# Variants of a nanobody against V-type ATP synthase subunit E

The target was V-type ATP synthase subunit E from *Clostridium*.

Target sequence: MSNITGLTNKIIEDAKVSSKEIMDDAKKKEKIIIDEKVSIAENERKLILSKAEEESKVRAGRIISNANLQVRDMKLSAKIEVLDNVFNAAVEELSRMTGGELLNFIKNTILLLDIDGDEEIIVGENEDRVTTEFINEINKELNAKGKLGKIKLSQKRIKIKGGYILAKNGIEINNTFESRVKSLRDDMEAEVAKVLFS

Starting nanobody, numbered sequentially along the chain: QVQLVESGGGLVQPGGSLRLSCAASGFTISSYSQTWVRQAPGKGPEWIAVIQKGIVIRRTDSTKGRFTISRDNAKNTLYLQMTSLKPEDTALYYCAKAKSRRGRVEILYRGPGTQVTVSS

Predicted structure:
């Protein structure tokens, strides 16, 4: 009875020691597994945050860069619009020429053109100052220069502020105020912009 | 040394648009006349438009007003804006330093050209 009880107590205590060793070893392995998983998760979190931060900086830079480009484009567009208005006003001012000034412009420019002298002249819808009598005057001066002197006033009218078009055989010579101001704009735009926006 | 270099050609569908450029060096384009000329396969050269000192001379028979010549004197560059393109507009397009006499266009110097092909 007592020898059996002593042996039973030793078996139970040995089982308790072995159980504690197994449990302690399991806790060590648990900690290693948890620490490894936490480390992997922490590294992944750092990579996600680092990537998000870098992407945020790139995105902010794009937004600012695009806004700066947009402001520049708006300012350029506004300056172009003002320049357009200035040169359109020049066309309008030319359209207010006196009849004598207009007729001298037409005559003098036609006489300088390298033409045969049998072209058809086309003028604006509201142009009453260019008459058959005036065309006859031009034709006399063309004859004096050795040209044909057969310019005809077209019944066709066009929407222009002033000037004329000469037409012959599918060829048009455009000497309208719009065309001349557009041509001068290329030479004068920088100087005009300097005056307007300095 | 005078140079004219065209660009902006290519393949385009009928009804499309192109803007040809001609960069000039060795002379100031505002001091001379410039022209655009095209040469279709099997045809002779055909001038399209001339620009000199604010006067534009253009053809209305073959191009029917679809092409517009212009220039930017600050960039020393000539342009041809082409709209409503048709297969018959297929040609080599070149710019030239020109002289206009009695309604005729005399080519003094030309570029190598840029090919325009209008095809579906």
């Amino acid at each position: 009875m007592s020898n059996i009880t002593g042996l039973t107590n030793k078996i139970i205590e040995d089982a308790k020691v072995s159980s504690k060793e197994i449990m302690d070893d399991a806790k060590k392995k648990e900690k290693i597994i948890i620490d490894e998983k936490v480390s992997i998760a922490e590294n992944e979190r750092k990579l996600i945050l680092s990537k998000a931060e870098e992407e945020s900086k790139v995105r902010a830079g794009r937004i600012i860069s695009n806004a700066n480009l947009q402001v520049r484009d708006m300012k350029l567009s506004a300056k172009i619009e003002v320049l357009d208005n200035v040169f359109n006003a020049a066309v309008e001012e030319l359209s207010r020429m006196t009849g004598g000034e207009l007729l001298n412009f037409i005559k003098n420019t036609i006489l300088l053109l390298d033409i045969d002298g049998d072209e058809e002249i086309i003028v604006g819808e509201n142009e009453d100052r260019v008459t058959t009598e005036f065309i006859n005057e031009i034709n006399k001066e063309l004859n004096a220069k050795g040209k044909l002197g057969k310019i005809k006033l077209s019944q066709k009218r066009i929407k222009i502020k002033g000037g004329y078009i000469l037409a012959k055989n599918g060829i048009e010579i455009n000497n309208t105020f719009e065309s001349r101001v557009k041509s001068l704009r290329d030479d004068m735009e920088a100087e005009v912009a300097k005056v307007l926006f300095s | 040394q005078v140079q004219l270099v065209e660009s902006g050609g290519g393949l385009v569908q009928p009804g499309g648009s192109l803007r040809l450029s001609c960069a000039a060096s060795g002379f100031t384009i505002s001091s001379y006349s410039q022209t655009w000329v095209r040469q279709a396969p099997g045809k002779g050269p055909e001038w399209i438009a001339v620009i000199q000192k604010g006067i534009v001379i253009r053809r209305t028979d073959s191009t029917k007003g679809r092409f517009t010549i212009s220039r930017d004197n600050a960039k020393n560059t000539l342009y041809l804006q082409m709209t409503s393109l048709k297969p018959e507009d297929t040609a080599l397009y070149y710019c030239a330093k020109a002289k206009s006499r009695r309604g005729r266009v005399e080519i003094l110097y030309r570029g190598p050209g840029t090919q325009v092909t209008v095809s579906s």

All structures and effects on binding were predicted by a model, and none was measured.

## 1. Gly54Leu

Gly54Leu, in the binder's CDR2, strengthened the modelled interaction. The glycine backbone had hydrogen-bonded to target Ser179 and Ser183, whereas leucine lay against Arg180, Ser183 and Leu184 of the same helix, probably burying surface that glycine left exposed. This design became the parent.

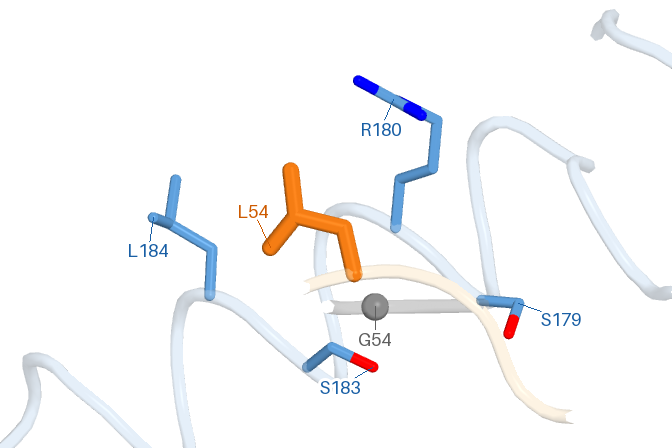
Gly54Leu beside target Ser179, Arg180, Ser183 and Leu184, with the old residue gray, the new one orange and the target blue. Throughout, dashed lines are the polar contacts of just the one model drawn; only those that persist from model to model count as bonds in the text.

## 2. Arg102Gly

Arg102Gly, in CDR3, left predicted binding about the same and was not kept. Arginine had rested against target Asp114 and hydrogen-bonded to it through the backbone. Glycine hardly reached the aspartate, suggesting that these contacts were dispensable.

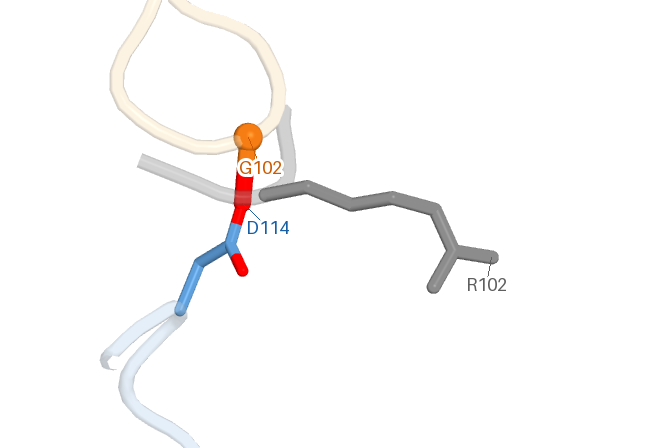
Arg102Gly beside target Asp114.

## 3. Ile57Tyr

The CDR2 edit Ile57Tyr was expected neither to help nor to hurt. Both side chains offered a nonpolar surface to target Ile173, although binder Asn73 lost its packing against target Asp187. The parent kept isoleucine.

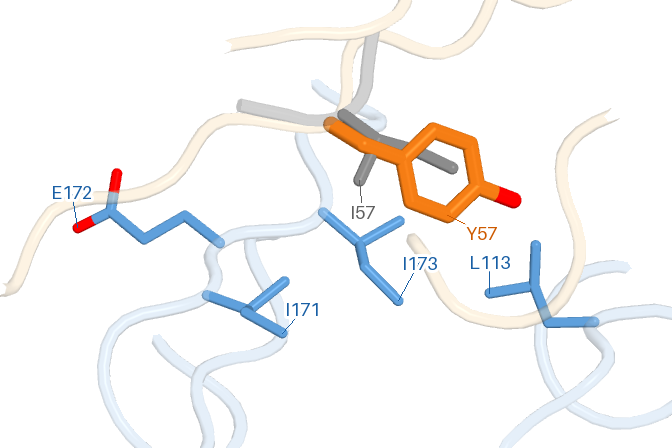
Ile57Tyr with target Leu113 and Ile171 to Ile173.

## 4. Arg58Thr

With Arg58Thr in CDR2, the modelled interaction held steady. Threonine preserved the main-chain hydrogen bond to target Glu172 but gave up the salt bridge, and binder Arg102 lost its contacts with target Asp114. Positive charge therefore seemed unnecessary at position 58. The edit was not carried forward.

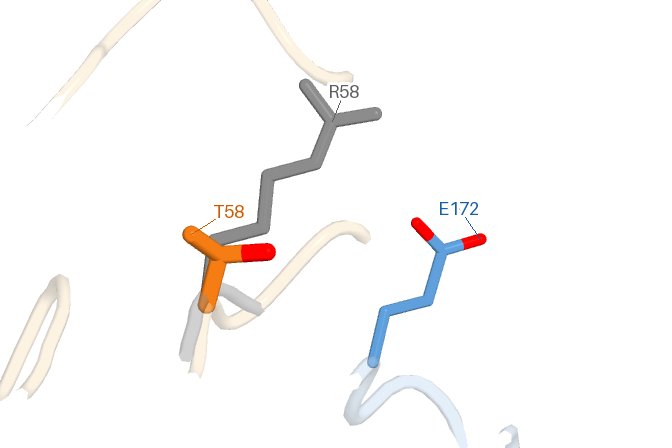
Arg58Thr beside target Glu172.

## 5. Gly103Ala

Gly103Ala was predicted to impair binding severely and was discarded. This CDR3 glycine only grazed target Asp114 in the parent, yet the variant could not be placed reliably on the target. The contacts did not explain the loss; an added methyl group may have altered the loop's shape.

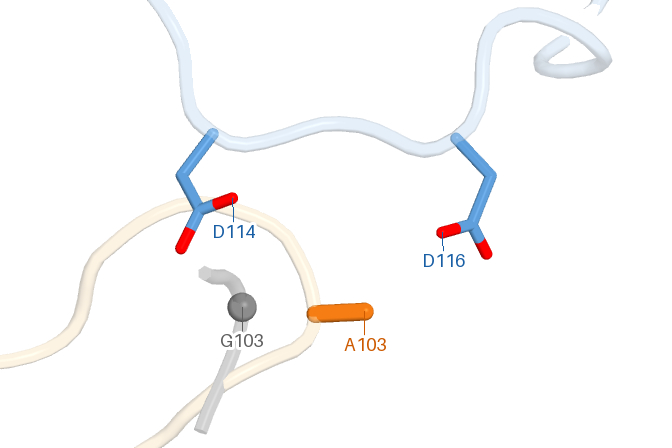
Gly103Ala near target Asp114 and Asp116.

## 6. Val56Phe/Gly103Asn

The modelled interaction became far weaker with Val56Phe/Gly103Asn, and the parent stood. In CDR2, Val56 had paired its backbone with target Asn174, but the variant's binding mode was uncertain. Because replacing Gly103 alone had already been costly, phenylalanine could not be singled out.

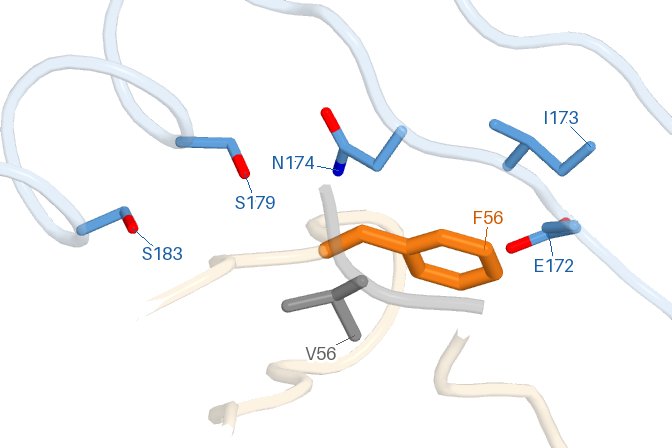
Val56Phe with target Glu172 to Asn174, Ser179 and Ser183.

## 7. Ile51Phe/Lys53Gln

Ile51Phe/Lys53Gln was expected to hurt greatly and was dropped. Both CDR2 residues had made only marginal contact with target Ser183, and no dependable complex emerged after the change. The bulkier phenylalanine might have distorted CDR2, but the two effects were not separated.

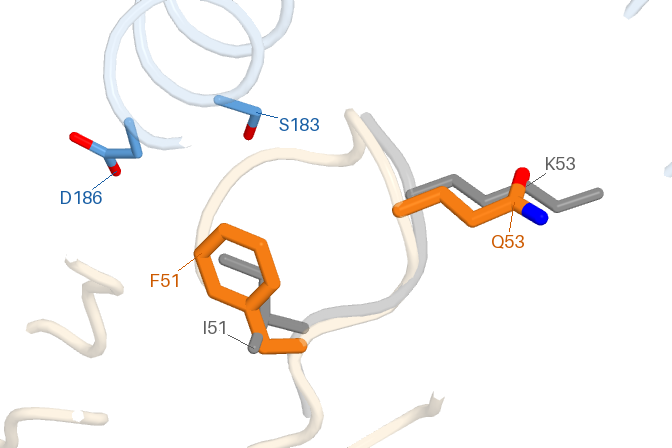
Ile51Phe/Lys53Gln laid onto the parent's pose, near target Ser183 and Asp186.

## 8. Leu54Ser/Val56Trp/Arg58Lys/Gly103Asn

Leu54Ser/Val56Trp/Arg58Lys/Gly103Asn sharply weakened the modelled interaction and left the binder's position unresolved. It removed the leucine covering the target helix, changed two residues paired with target Asn174 and Glu172, and again replaced binder Gly103. Any of these could have contributed, and none was retained.

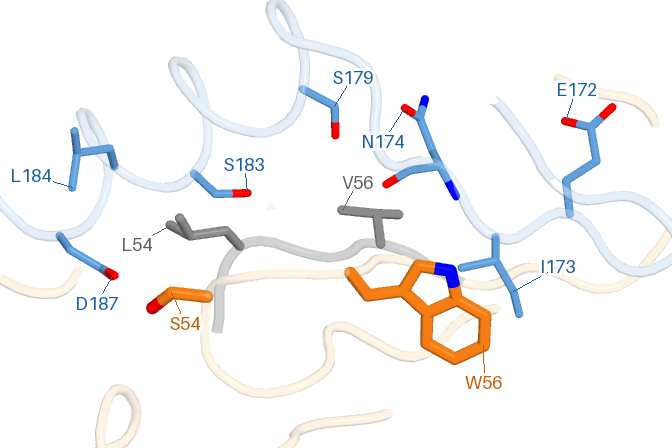
Leu54Ser/Val56Trp superposed on the parent's pose, with target residues including Asn174, Ser183 and Leu184.

## 9. Lys53Gly

Lys53Gly was predicted to improve binding and joined Leu54 in the parent. Lysine and glycine alike only brushed target Ser183, so contacts offered no explanation. Glycine tolerates unusual backbone angles and may have eased the CDR2 conformation next to Leu54.

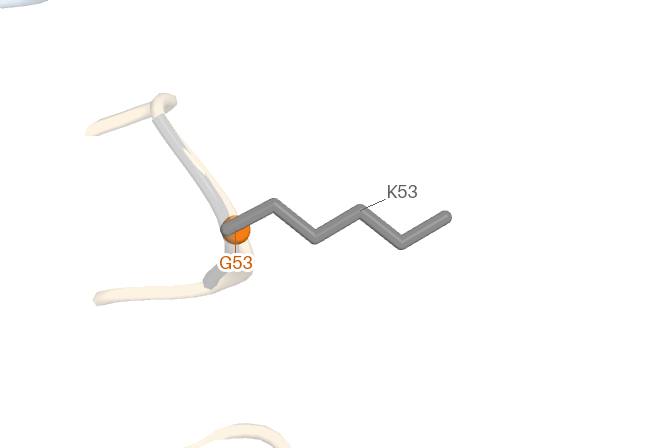
Lys53Gly, with no target residue close enough to be drawn.

## 10. Leu54Trp/Arg58Tyr

Predicted binding fell steeply with Leu54Trp/Arg58Tyr, which was set aside. The parent's leucine had fitted against the target helix and its arginine had bridged to target Glu172; the variant had no trustworthy placement. Since that salt bridge had appeared dispensable, an oversized tryptophan was a plausible cause, though tyrosine could not be excluded.

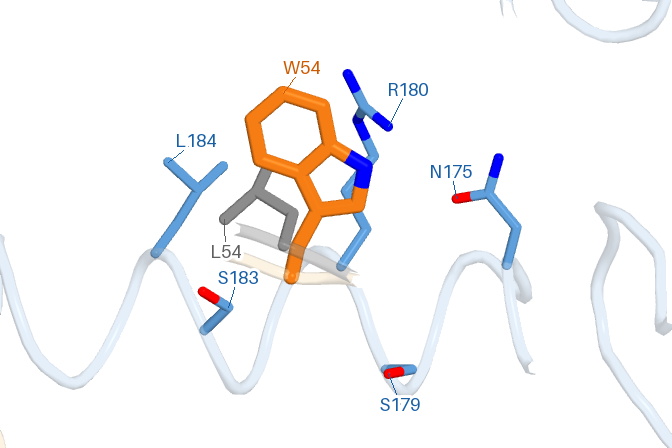
Leu54Trp with target Asn175, Ser179, Arg180, Ser183 and Leu184.

## 11. Ile55Lys

Ile55Lys, in CDR2, made the modelled interaction much weaker and was rejected. Isoleucine had sat against target Asn175, whereas the lysine variant found no well-defined binding mode. Burying a charge near the target's nonpolar Leu113 and Ile173 may have been unfavorable.

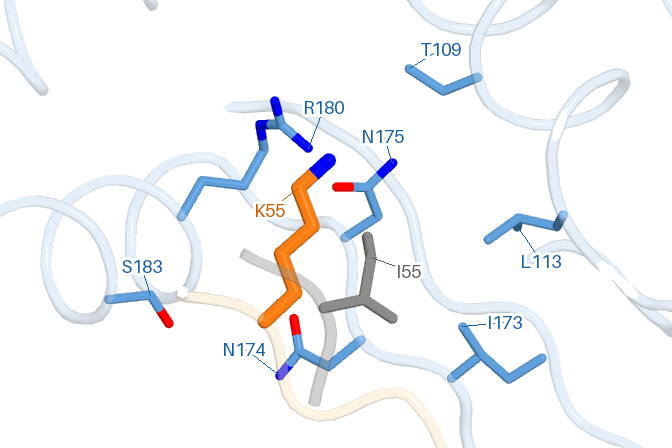
Ile55Lys laid onto the parent's pose, with target residues including Leu113, Ile173 and Asn175.

## 12. Ile57Tyr

Repeated on the parent carrying Gly53, Ile57Tyr again made little difference to predicted binding. Tyrosine took over isoleucine's contact with target Ile173, suggesting that a branched or an aromatic side chain served equally well. The parent was unchanged.

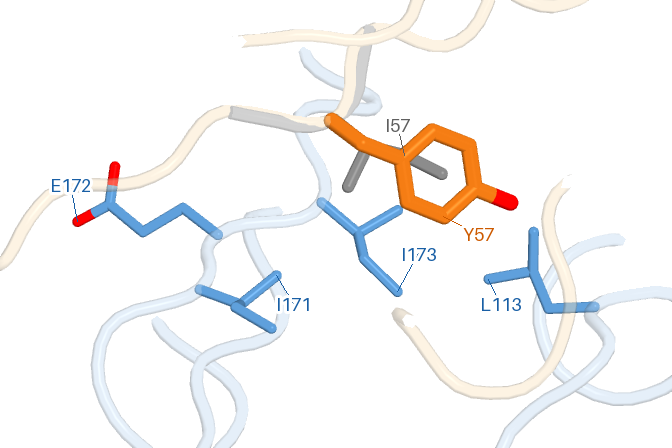
Ile57Tyr beside target Leu113, Ile171, Glu172 and Ile173.

## 13. Arg59His

Arg59His, in CDR2, was expected to hurt substantially and was not adopted. Arginine had scarcely met target Gly170, yet with histidine the complex became uncertain. So slight a contact could not account for the result.

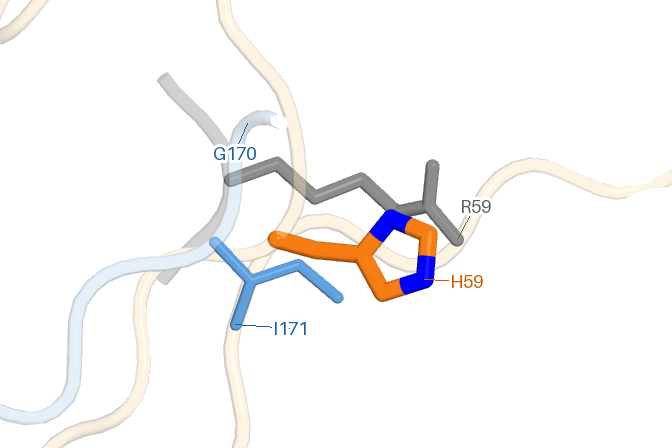
Arg59His superposed on the parent's pose, near target Gly170 and Ile171.

## 14. Ser30Ala/Ile51Glu/Ile55Phe/Arg58Lys

Ser30Ala/Ile51Glu/Ile55Phe/Arg58Lys was predicted to impair binding heavily, gave no reliable complex and was discarded. Ser30, in CDR1, had no stable target contact, and lysine conserved the charge facing target Glu172. A new charge at binder position 51 or a ring against target Asn175 seemed likelier causes, but neither was isolated.

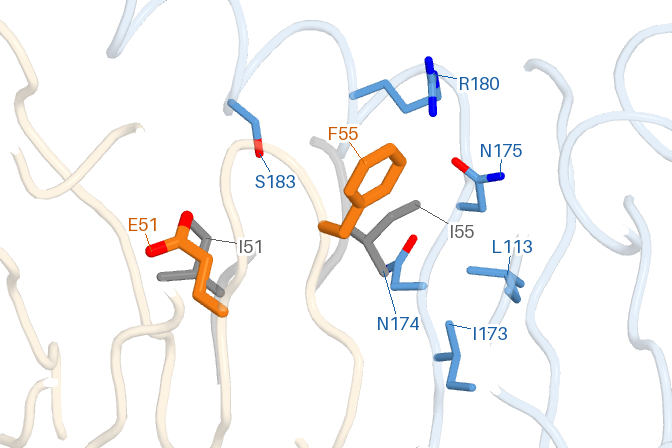
Ile51Glu/Ile55Phe laid onto the parent's pose, with target residues including Ile173, Asn175 and Ser183.

## 15. Leu54Gln/Arg101Lys/Arg102Phe/Gly103Arg

The modelled interaction grew weaker with Leu54Gln/Arg101Lys/Arg102Phe/Gly103Arg, so the parent remained. Glutamine still met target Arg180 and Leu184 but lost the packing against Ser183. In CDR3, Lys101 stayed marginal and Phe102 surrendered arginine's hold on target Asp114. Binder Arg103 formed a salt bridge with target Glu119, perhaps offset by repulsion from target Lys168. Replacing Gly103 thus did not always abolish a defined complex.

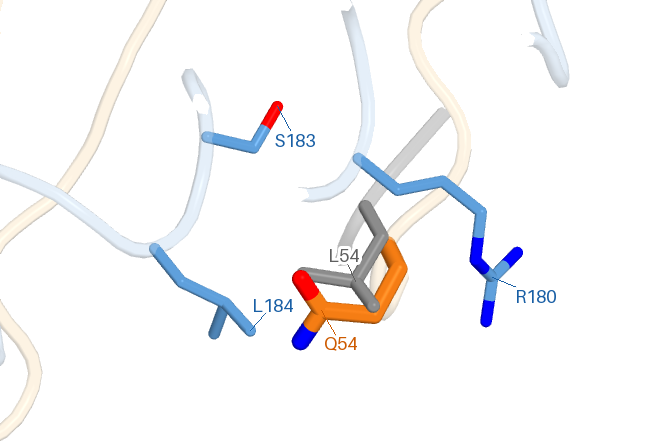
Leu54Gln beside target Arg180, Ser183 and Leu184.

## 16. Gln34Met/Arg58Thr

Gln34Met/Arg58Thr was expected to help, and both edits entered the parent. Threonine again kept the backbone bond to target Glu172 without the salt bridge, while neither residue at CDR1 position 34 engaged the target consistently. Arg58Thr had been neutral on an earlier parent, hinting that methionine acted indirectly, perhaps through packing within the nanobody, but it was not tested alone.

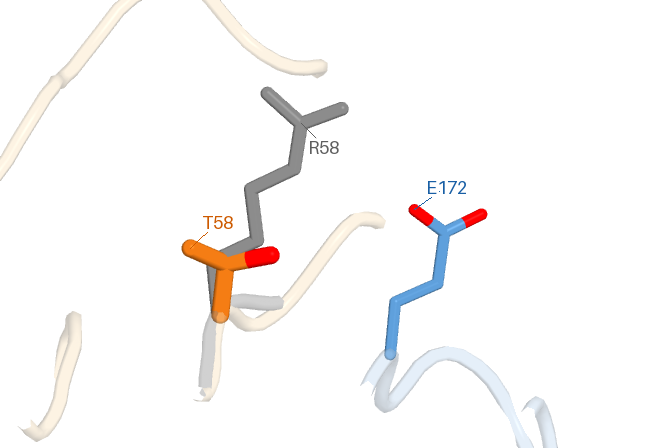
Arg58Thr next to target Glu172.

## 17. Ile57Tyr/Thr58His/Ser100Met/Leu108Asp

Ile57Tyr/Thr58His/Ser100Met/Leu108Asp strengthened the modelled interaction and became the parent. Binder Tyr57 maintained the packing against target Ile173, and His58 the backbone bond to Glu172. In CDR3, position 100 still only skimmed target Asp114, and position 108 still lacked a steady contact. The gains appeared in the framework, where Thr60 settled against target Gly170 and Lys64 made a close salt bridge with target Glu172. A small shift in fit might explain the benefit, but no single edit could be credited.

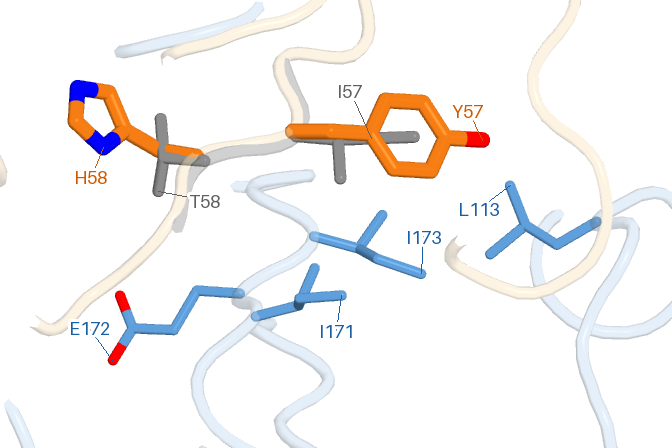
Ile57Tyr/Thr58His with target Leu113 and Ile171 to Ile173.

## 18. Ile55Trp

Ile55Trp was predicted to impair binding and was not kept. Tryptophan exchanged isoleucine's contact with target Asn175 for contacts with Leu113 and Ile173, and binder Arg71 came against target Asp186. The large ring apparently suited this site less well than compact isoleucine, although better than charged lysine.

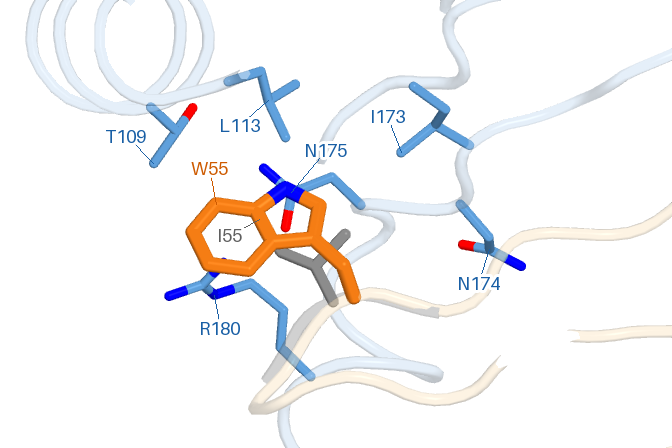
Ile55Trp with target residues including Leu113, Ile173 and Asn175.

## What the target wants from a binder

Design 17 was the best overall, with far stronger predicted binding than the start and a confidently modelled interface. It carried Gln34Met/Lys53Gly/Gly54Leu/Ile57Tyr/Arg58His/Ser100Met/Leu108Asp.

Final sequence: QVQLVESGGGLVQPGGSLRLSCAASGFTISSYSMTWVRQAPGKGPEWIAVIQGLIVYHRTDSTKGRFTISRDNAKNTLYLQMTSLKPEDTALYYCAKAKMRRGRVEIDYRGPGTQVTVSS

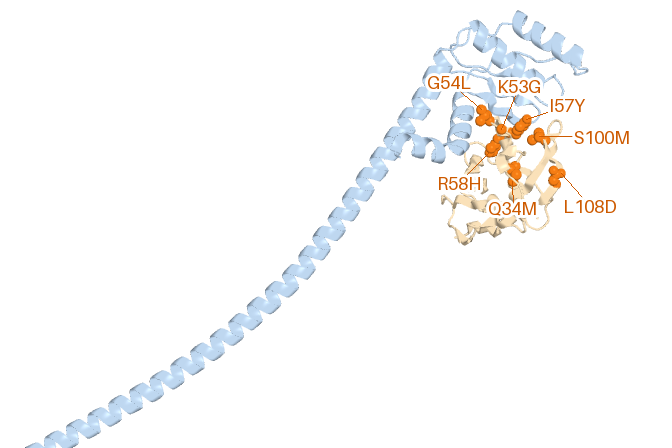
The final complex, with the target pale blue, the binder pale orange and side chains that differ from the start as orange spheres.

The predictions favored a binder that paired its backbone with a target strand and the adjoining loop, with positions 56, 58 and 60 bonded to target Asn174, Glu172 and Gly170. Along this stretch, Val56 and Thr60 were retained, position 57 accepted isoleucine or tyrosine, and position 58 accommodated arginine, threonine or histidine. The clearest preferences were for glycine at 53 and for medium-sized aliphatic residues beside it: leucine at 54 against the target helix, and isoleucine at 55 against target Asn175.

Around this core, binder Trp47 covered target Ile171, and polar or basic residues met the target's acids: Lys64 reached Glu172, Arg71 and Asn73 reached Asp187, and Arg102 reached Asp114 and Asp116. Such contacts were not always needed, since the arginines at 58 and 102 could each be removed from an early parent at little predicted cost.

The predictions argued against lysine or tryptophan at 55 and, less certainly because other edits accompanied them, against polar or very large residues at 54 and replacements of Ile51 or Val56. They also favored keeping Arg59 and Gly103, where single edits were very costly despite minimal contact with the target.